Fitting a nanobody to a cyclophilin-like domain

A protein surface that mixes oily side chains with acidic ones poses a chemical problem: a binder must cover the oily parts without stranding a charge away from water or a hydrogen-bond partner. Our target, a cyclophilin-like domain-containing protein, presents such a mixture across its strands and loops.

Target sequence: MQRPALIPAAIPPAIRRLCTGAALVLLSGAAGAQAMPLKIRILVGEHTLHATLEDSAAARDFASLLPLSLVLEDYAATEKIAMLPRRLDVSAAPRASTPQPGDVSYYAPWGNLALFHKPFERSPGLVRLGRIEGGVAWLRQPGKLAVRLEAVPAAVP

Starting nanobody sequence: QVQLQESGGGLVQAGGSLRLSCAASGRTSSIKIMGWFRQAPGKEREFVTAIFLSGGSTNYADSVKGRFTISRDNAKNTAYLQMNSLKPEDTAVYYCAGPTRPGYLTEDRFQYWGQGTQVTVSS

Here is the predicted structure of the unmutated complex.
Amino acid sequence: MQRPALIPAAIPPAIRRLCTGAALVLLSGAAGAQAMPLKIRILVGEHTLHATLEDSAAARDFASLLPLSLVLEDYAATEKIAMLPRRLDVSAAPRASTPQPGDVSYYAPWGNLALFHKPFERSPGLVRLGRIEGGVAWLRQPGKLAVRLEAVPAAVP
Amino acid sequence: QVQLQESGGGLVQAGGSLRLSCAASGRTSSIKIMGWFRQAPGKEREFVTAIFLSGGSTNYADSVKGRFTISRDNAKNTAYLQMNSLKPEDTAVYYCAGPTRPGYLTEDRFQYWGQGTQVTVSS
Repeated sequence: MQRPALIPAAIPPAIRRLCTGAALVLLSGAAGAQAMPLKIRILVGEHTLHATLEDSAAARDFASLLPLSLVLEDYAATEKIAMLPRRLDVSAAPRASTPQPGDVSYYAPWGNLALFHKPFERSPGLVRLGRIEGGVAWLRQPGKLAVRLEAVPAAVP
Repeated sequence: QVQLQESGGGLVQAGGSLRLSCAASGRTSSIKIMGWFRQAPGKEREFVTAIFLSGGSTNYADSVKGRFTISRDNAKNTAYLQMNSLKPEDTAVYYCAGPTRPGYLTEDRFQYWGQGTQVTVSS
């Protein structure tokens, strides 16, 4: 009887296979050198809240989905979650992270966004995308929250 | 204390359809998401689709969008995977999976998995 292994969350492709083909690296499209940390708005009812995304490939991939309308649901006593419309490219992300209140994260095994309002233990497959600005009390209210996530253009201070 | 049991696999011709079922038993109130993964011979297990049991929100792998549909029957604690327009590359063992028990701060995110059901698509 085989036991299913834990989902091999976001095993990065063999990026460490770089010792070959140095002459072939001239084709690497290092897009995203201009990828600045992005600010996003979180619209909850009539309130506008903000978060800052990390300067990472996974965070930029998440930003490319915006704007999004989501219904956040309680998953645990620690977070609210919603499915994303597609999976993110987490090939360059760390294999795990330890959530803290305010984290905007992506759980790769299920393809969901996770907004943490309490800490939790180190979680394989959890990829931090950014941080909510201000407090997280708005996330702690039980039940579903309809939200809209929008990118804020970086050119405006 | 959650057990997942898949059914509905089998052999089907390319272009055909199959419907998989995943019945959950035990302490099913802890299950918020149910989903399907698959593993073809010699390949790593890959995500296929998932559904929130309370709200019905879904997520699909690009390779199955438009052909596969996940649904649920909460009264039976069962998720269904309707697979249409099947291709030989859909051949795999299909696993039902669910998240861990309801989250208290100390709980592990361990996933519950079924035993798997074989789907074989012949050309």

Nothing here is measured in a laboratory; every structure and every outcome is a computer prediction. Residues are numbered sequentially along each chain, with no antibody numbering scheme. Each round makes mutations in the nanobody's binding loops (CDR1, CDR2 and CDR3) and compares the result with the working design, the best so far.

Problem 1. Is a variant with asparagine in place of Thr100 and glutamate in place of Phe110, both in CDR3, expected to keep, gain or lose binding?

Solution. It is expected to gain binding, and becomes the working design. The starting nanobody has no reliable placement on the target, and neither new side chain makes a lasting contact, so the contacts do not explain the gain.

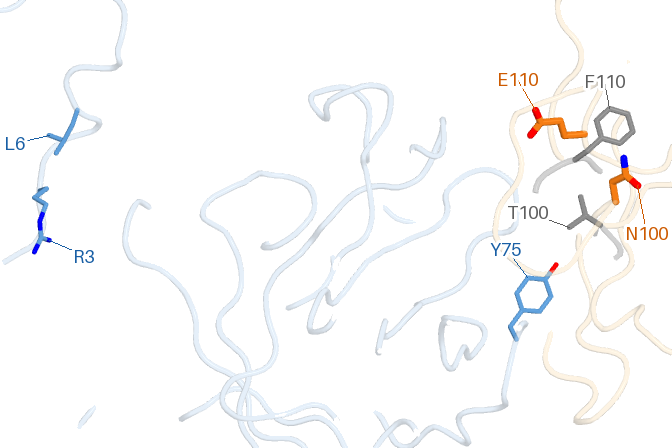
Asparagine in place of Thr100 and glutamate in place of Phe110, with old side chains gray, new ones orange, and target Arg3, Leu6 and Tyr75 blue. Each close-up shows one of several predicted models, with close polar atoms joined by dashes; some don't hold up in repeat predictions, and the text doesn't count them.

Problem 2. Say whether threonine in place of Gly103 with serine in place of Thr106, both in CDR3, hurts or helps predicted binding.

Solution. Neither, so the working design stays. Gly103 only grazes target Tyr75, Ala76, Glu79 and Phe120, whereas threonine rests against Phe120. Serine, a methyl group smaller than Thr106, gives up its contact with target Pro124. The two effects may cancel.

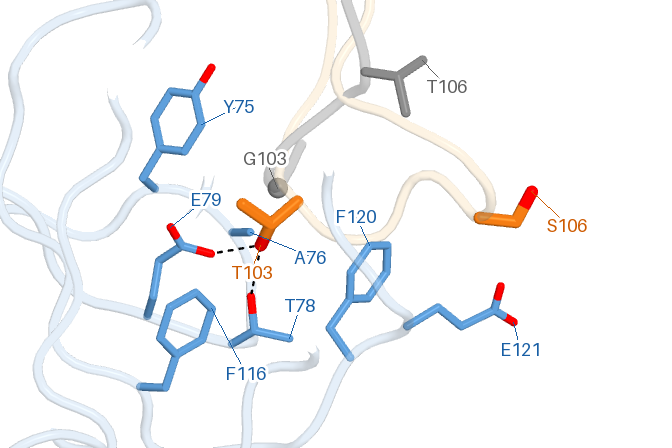
Threonine in place of Gly103 and serine in place of Thr106, with target Tyr75, Glu79 and Phe120.

Problem 3. Predicted gain, loss or no change from tyrosine in place of Ala97 and phenylalanine in place of Tyr104, both in CDR3?

Solution. A large loss, and the pair is dropped. In the working design, Ala97 sits against target Trp110, while Tyr104 lies on target Glu79, Tyr107, Ala114, Phe116 and Leu126 and hydrogen-bonds to Asn112. The variant cannot be placed with confidence. A ring at 97 may crowd the tryptophan, or the missing hydroxyl at 104 may matter.

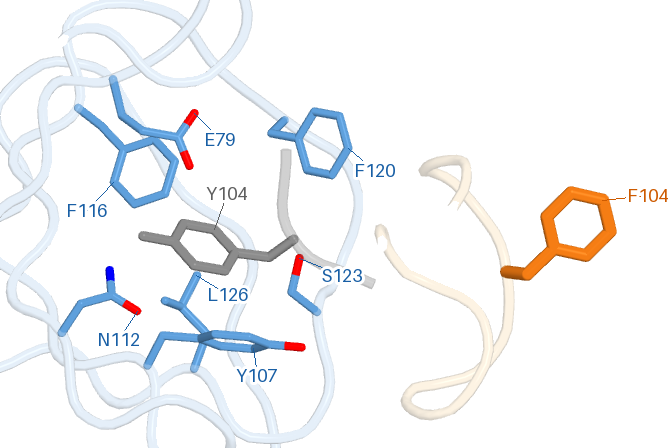
Phenylalanine in place of Tyr104, overlaid on the earlier pose, with target Glu79, Tyr107 and Asn112.

Problem 4. Consider isoleucine in place of Phe52 in CDR2 and leucine in place of Pro99 in CDR3. Does the pair raise, lower or preserve modelled binding?

Solution. It raises it, and both carry forward. Position 52 still meets target Ile81, Ala82 and Met83, and position 99 still meets target Tyr75 and Trp110. Branched aliphatic side chains may fit these oily patches more comfortably, though neither mutation can claim the credit alone. Elsewhere, the backbone of binder Gly55 gains a hydrogen bond to target Glu73, and binder Gln111 eases off target Trp110.

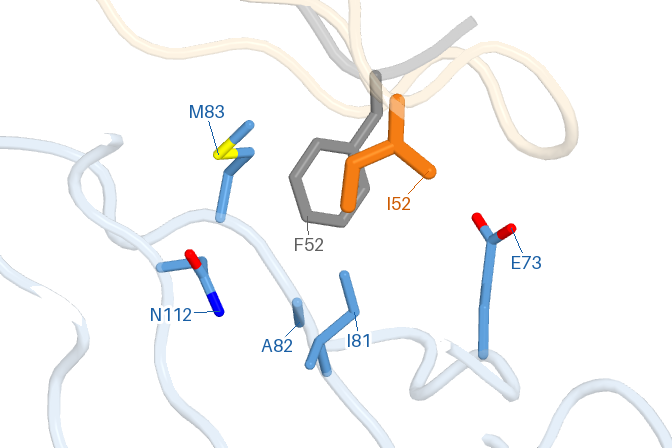
Isoleucine in place of Phe52, with target Ile81, Ala82 and Met83.

Problem 5. Should we expect a variant with phenylalanine in place of Thr58 in CDR2 and tryptophan in place of Gly98 in CDR3 to keep, gain or lose binding?

Solution. It is predicted to lose a great deal, and is set aside. Thr58 only brushes target Met83 and Leu84, as Gly98 does target Trp110. With the two rings added, no dependable pose emerges, suggesting that light contact need not mean spare room.

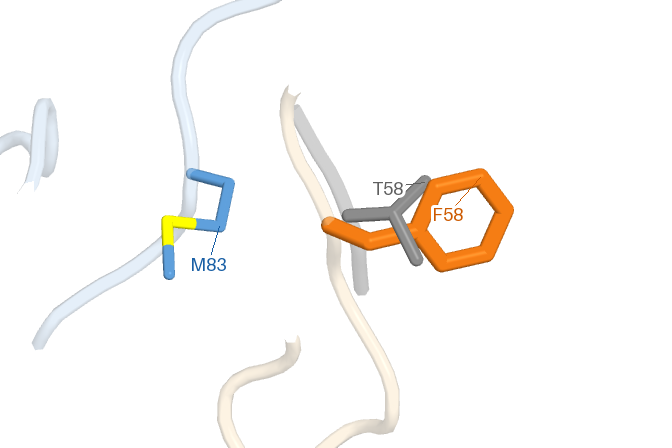
Phenylalanine in place of Thr58, overlaid on the earlier pose, with target Met83.

Problem 6. Say whether alanine in place of Gly55 in CDR2 with leucine in place of Gln111 in CDR3 hurts or helps computed binding.

Solution. It hurts badly, and neither is kept. Gly55 bonds through its backbone to target Glu73, and Gln111 lightly touches target Trp110. The variant's placement is uncertain. Glycine allows backbone turns that alanine resists, which could matter here, but the leucine may equally be responsible.

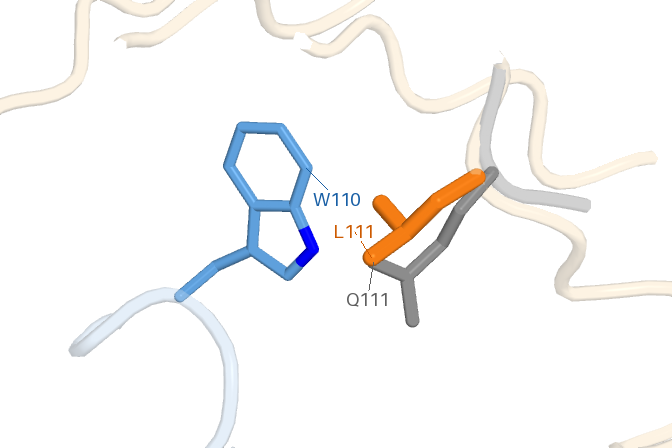
Leucine in place of Gln111, overlaid on the earlier pose, with target Trp110.

Problem 7. Gain, loss or no change in predicted binding from tyrosine in place of Arg109 in CDR3?

Solution. A loss, so arginine stays. Arg109 leans on target Tyr75 and forms a salt bridge with target Glu79. Tyrosine reaches target Tyr107 and Phe120 as well, but offers Glu79 only a neutral hydrogen bond. In this design, the extra ring contacts apparently do not repay the lost charge pairing.

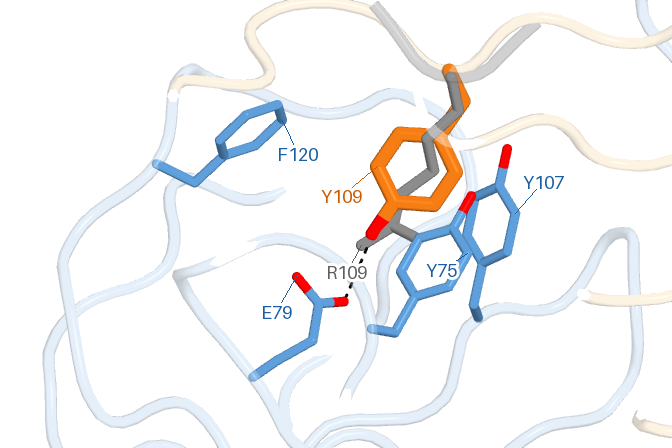
Tyrosine in place of Arg109, the old binder overlaid on the new pose, with target Tyr75, Glu79, Tyr107 and Phe120.

Problem 8. Consider methionine in place of Gly35 in CDR1 and methionine in place of Ser57 in CDR2. Do they raise, lower or preserve expected binding?

Solution. They lower it sharply and are discarded. Gly35 just reaches target Trp110, and Ser57 lies against target Met83. The variant finds no convincing pose, perhaps because a long side chain overfills one or both places.

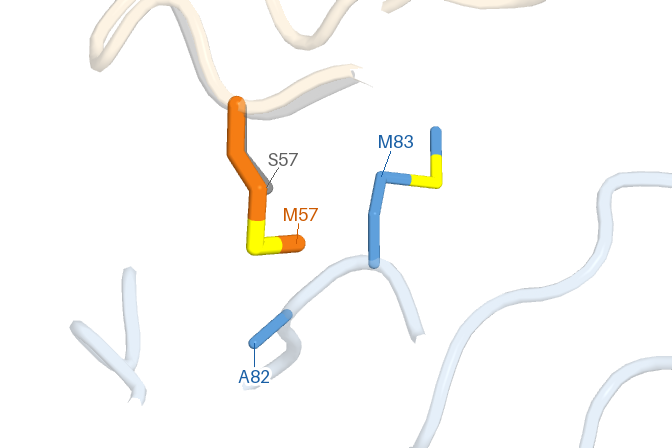
Methionine in place of Ser57, overlaid on the earlier pose, with target Ala82 and Met83.

Problem 9. Is a variant with tryptophan in place of Ile33 in CDR1 and glutamate in place of Arg101 in CDR3 predicted to keep, gain or lose binding?

Solution. It is predicted to lose binding, and is not kept. Ile33 touches target Tyr75, Met83 and Trp110; tryptophan trades Tyr75 for target Ile81 and Asn112. Glutamate settles on target Tyr75, which Arg101 hardly reached. Meanwhile, binder Ile52, Gly55 and Leu99 lose their respective contacts with target Ile81, Glu73 and Tyr75. The bulky ring may be displacing its neighbours.

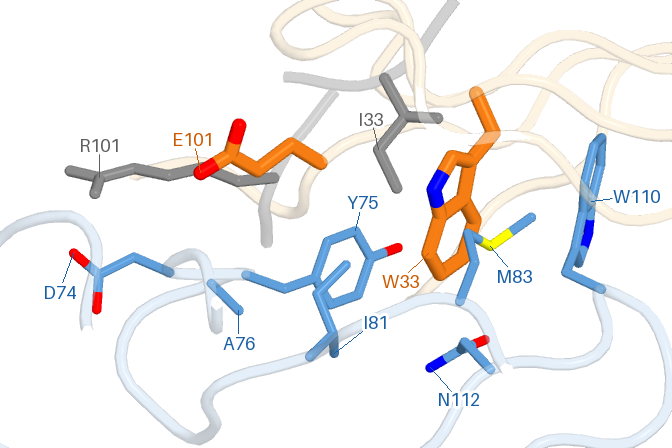
Tryptophan in place of Ile33 and glutamate in place of Arg101, with target Tyr75, Ile81, Met83 and Trp110.

Problem 10. Say whether serine in place of Asp108 in CDR3 hurts or helps modelled binding.

Solution. It helps, and joins the working design. Aspartate has no stable partner, whereas serine hydrogen-bonds to target Glu121. Replacing a negative charge with a hydroxyl plausibly suits this acidic neighbour. The pose also shifts, adding hydrogen bonds from binder Arg109 to target Ser123 and from binder Gln111 to target Trp110.

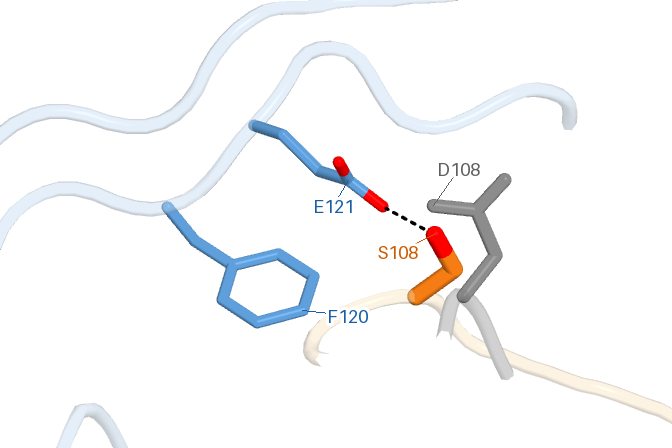
Serine in place of Asp108, with target Phe120 and Glu121.

Problem 11. Predicted gain, loss or no change from asparagine in place of Ile52 in CDR2 and phenylalanine in place of Leu99 in CDR3?

Solution. A large loss, and the working design stands. Ile52 covers target Ile81 and Met83, while Leu99 nestles among target Tyr75, Tyr107 and Trp110. The variant has no trustworthy placement. A polar amide may suit the first patch poorly, or a rigid ring may crowd the second.

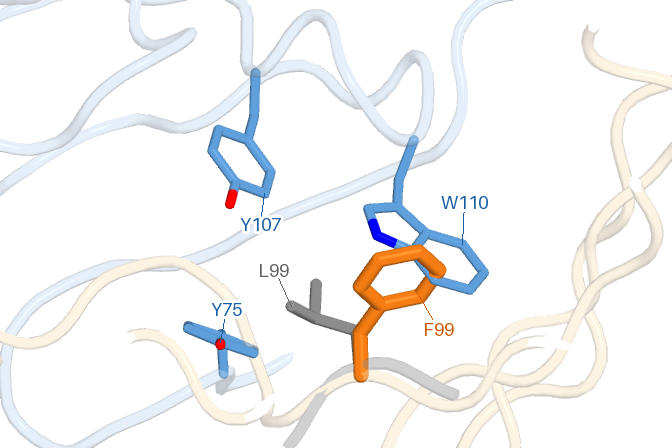
Phenylalanine in place of Leu99, overlaid on the earlier pose, with target Tyr75, Tyr107 and Trp110.

Problem 12. Consider isoleucine in place of Ser57 in CDR2 and leucine in place of Arg109 in CDR3. Do they raise, lower or preserve computed binding?

Solution. They lower it greatly and are dropped. Ser57 now only skims target Met83. Arg109 pairs with target Glu79, lies along Tyr107 and Phe120, and hydrogen-bonds to Ser123. Leucine can make neither polar link, which may be why no reliable pose appears, although added bulk at 57 is again a suspect.

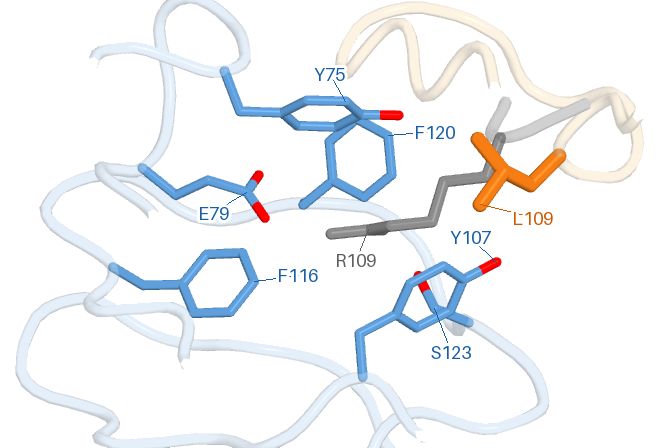
Leucine in place of Arg109, overlaid on the earlier pose, with target Glu79, Tyr107, Phe120 and Ser123.

Problem 13. Should we expect a variant with glycine in place of Ala50 in CDR2 and tyrosine in place of Arg109 in CDR3 to keep, gain or lose binding?

Solution. A gain is predicted, and both carry forward. Ala50 presses on target Trp110, while glycine merely brushes it and Met83. Tyrosine exchanges the salt bridge to target Glu79 for a hydrogen bond and lies against target Tyr75, Tyr107, Phe120 and Ser123. Binder Ser57 gains a hydrogen bond to the backbone of target Met83, and binder Gln111 closes onto target Trp110. The same tyrosine fared worse in round 7, so the difference may come from Gly50 or from the shifted pose that came with Ser108.

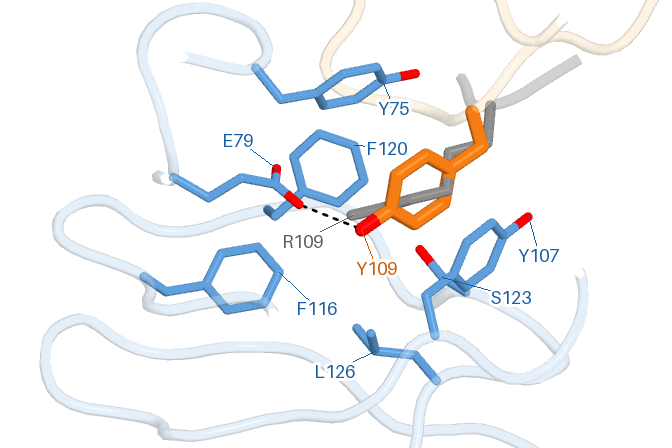
Tyrosine in place of Arg109, with target Tyr75, Glu79, Tyr107, Phe120 and Ser123.

Problem 14. Say whether serine in place of Ile52 with leucine in place of Asn59, both in CDR2, hurts or helps predicted binding.

Solution. It hurts severely, and the pair is set aside. The nanobody takes a different pose, with position 52 leaving target Ile81, Ala82 and Met83 for Tyr75. Asn59 touches target Met83 and hydrogen-bonds to the backbone of target Trp110 and Gly111; leucine instead meets target Ile81, Met83, Trp110 and Asn112. As in round 11, a polar residue at 52 may remove a hydrophobic anchor.

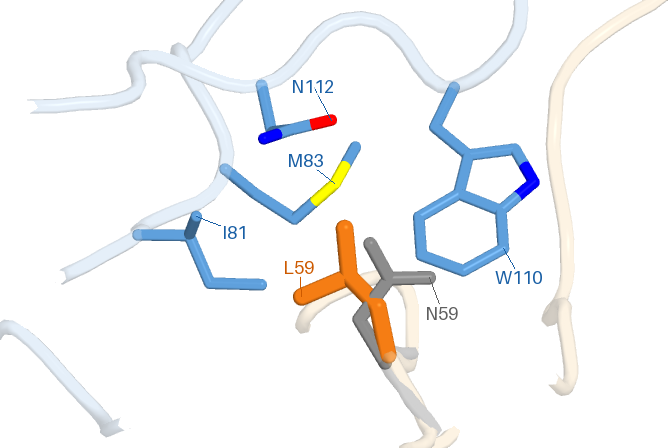
Leucine in place of Asn59, the old binder overlaid on the new pose, with target Ile81, Met83, Trp110 and Asn112.

Problem 15. Gain, loss or no change in modelled binding from leucine in place of Asn59 in CDR2 and serine in place of Asn100 in CDR3?

Solution. A gain, and both are kept. Leucine gives up asparagine's hydrogen bonds and rests on target Met83, Arg86 and Gly111. Position 100 retains its backbone hydrogen bond to target Tyr75. Binder Glu107 gains contact with target Thr78, while target Met83 loses its packing with binder Ile33 and its hydrogen bond with binder Ser57. Leu59 is tolerated with Ile52 present, which points to Ser52 as the likelier trouble in round 14.

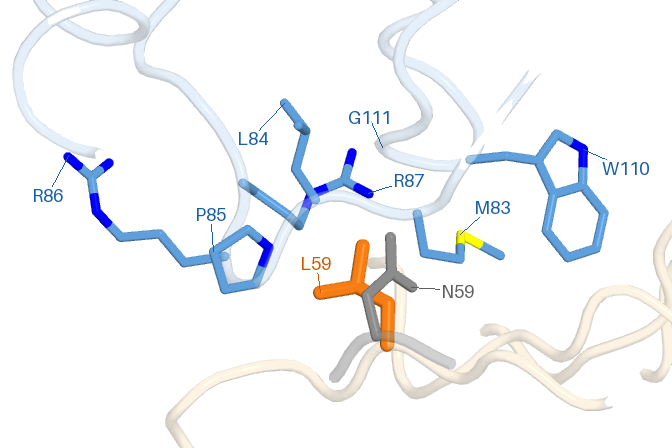
Leucine in place of Asn59, with target Met83, Arg86 and Gly111.

This working design is the best overall, with a confidently modelled interface and far better predicted binding than the start. Its mutations leave Gly50, Ile52, Leu59, Leu99, Ser100, Ser108, Tyr109 and Glu110 in the nanobody.

Final sequence: QVQLQESGGGLVQAGGSLRLSCAASGRTSSIKIMGWFRQAPGKEREFVTGIILSGGSTLYADSVKGRFTISRDNAKNTAYLQMNSLKPEDTAVYYCAGLSRPGYLTESYEQYWGQGTQVTVSS

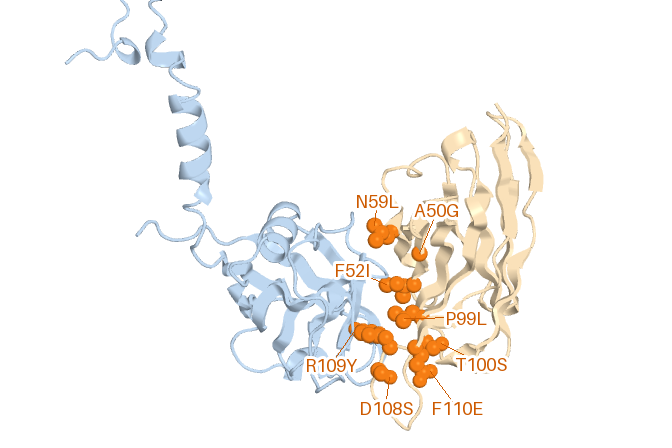
The whole final complex, target pale blue and binder pale orange, with side chains that differ from the start as orange spheres.

What does this target want? The predictions favor medium aliphatic side chains on its oily patches: binder Ile52 and Leu59 around target Met83, binder Ile33 on target Ile81 and Trp110, and binder Leu99 among target Tyr75, Tyr107 and Trp110. That tryptophan is further enclosed by binder Ala97, Gln111 and the framework's Phe37 and Phe47.

They also favor hydrogen-bond partners for the target's acids: binder Ser54 and Gly55 for Glu73, and the backbone of binder Glu107 for that of Glu121, with serine preferred to aspartate at binder position 108. Binder position 109 does best with a side chain that both packs and bonds to target Glu79, arginine or tyrosine depending on its surroundings. The predictions discourage polar residues at binder position 52, leucine at 109, and added bulk at 33, 35, 55, 57, 58, 97 and 98, though each of these warnings rests on paired mutations.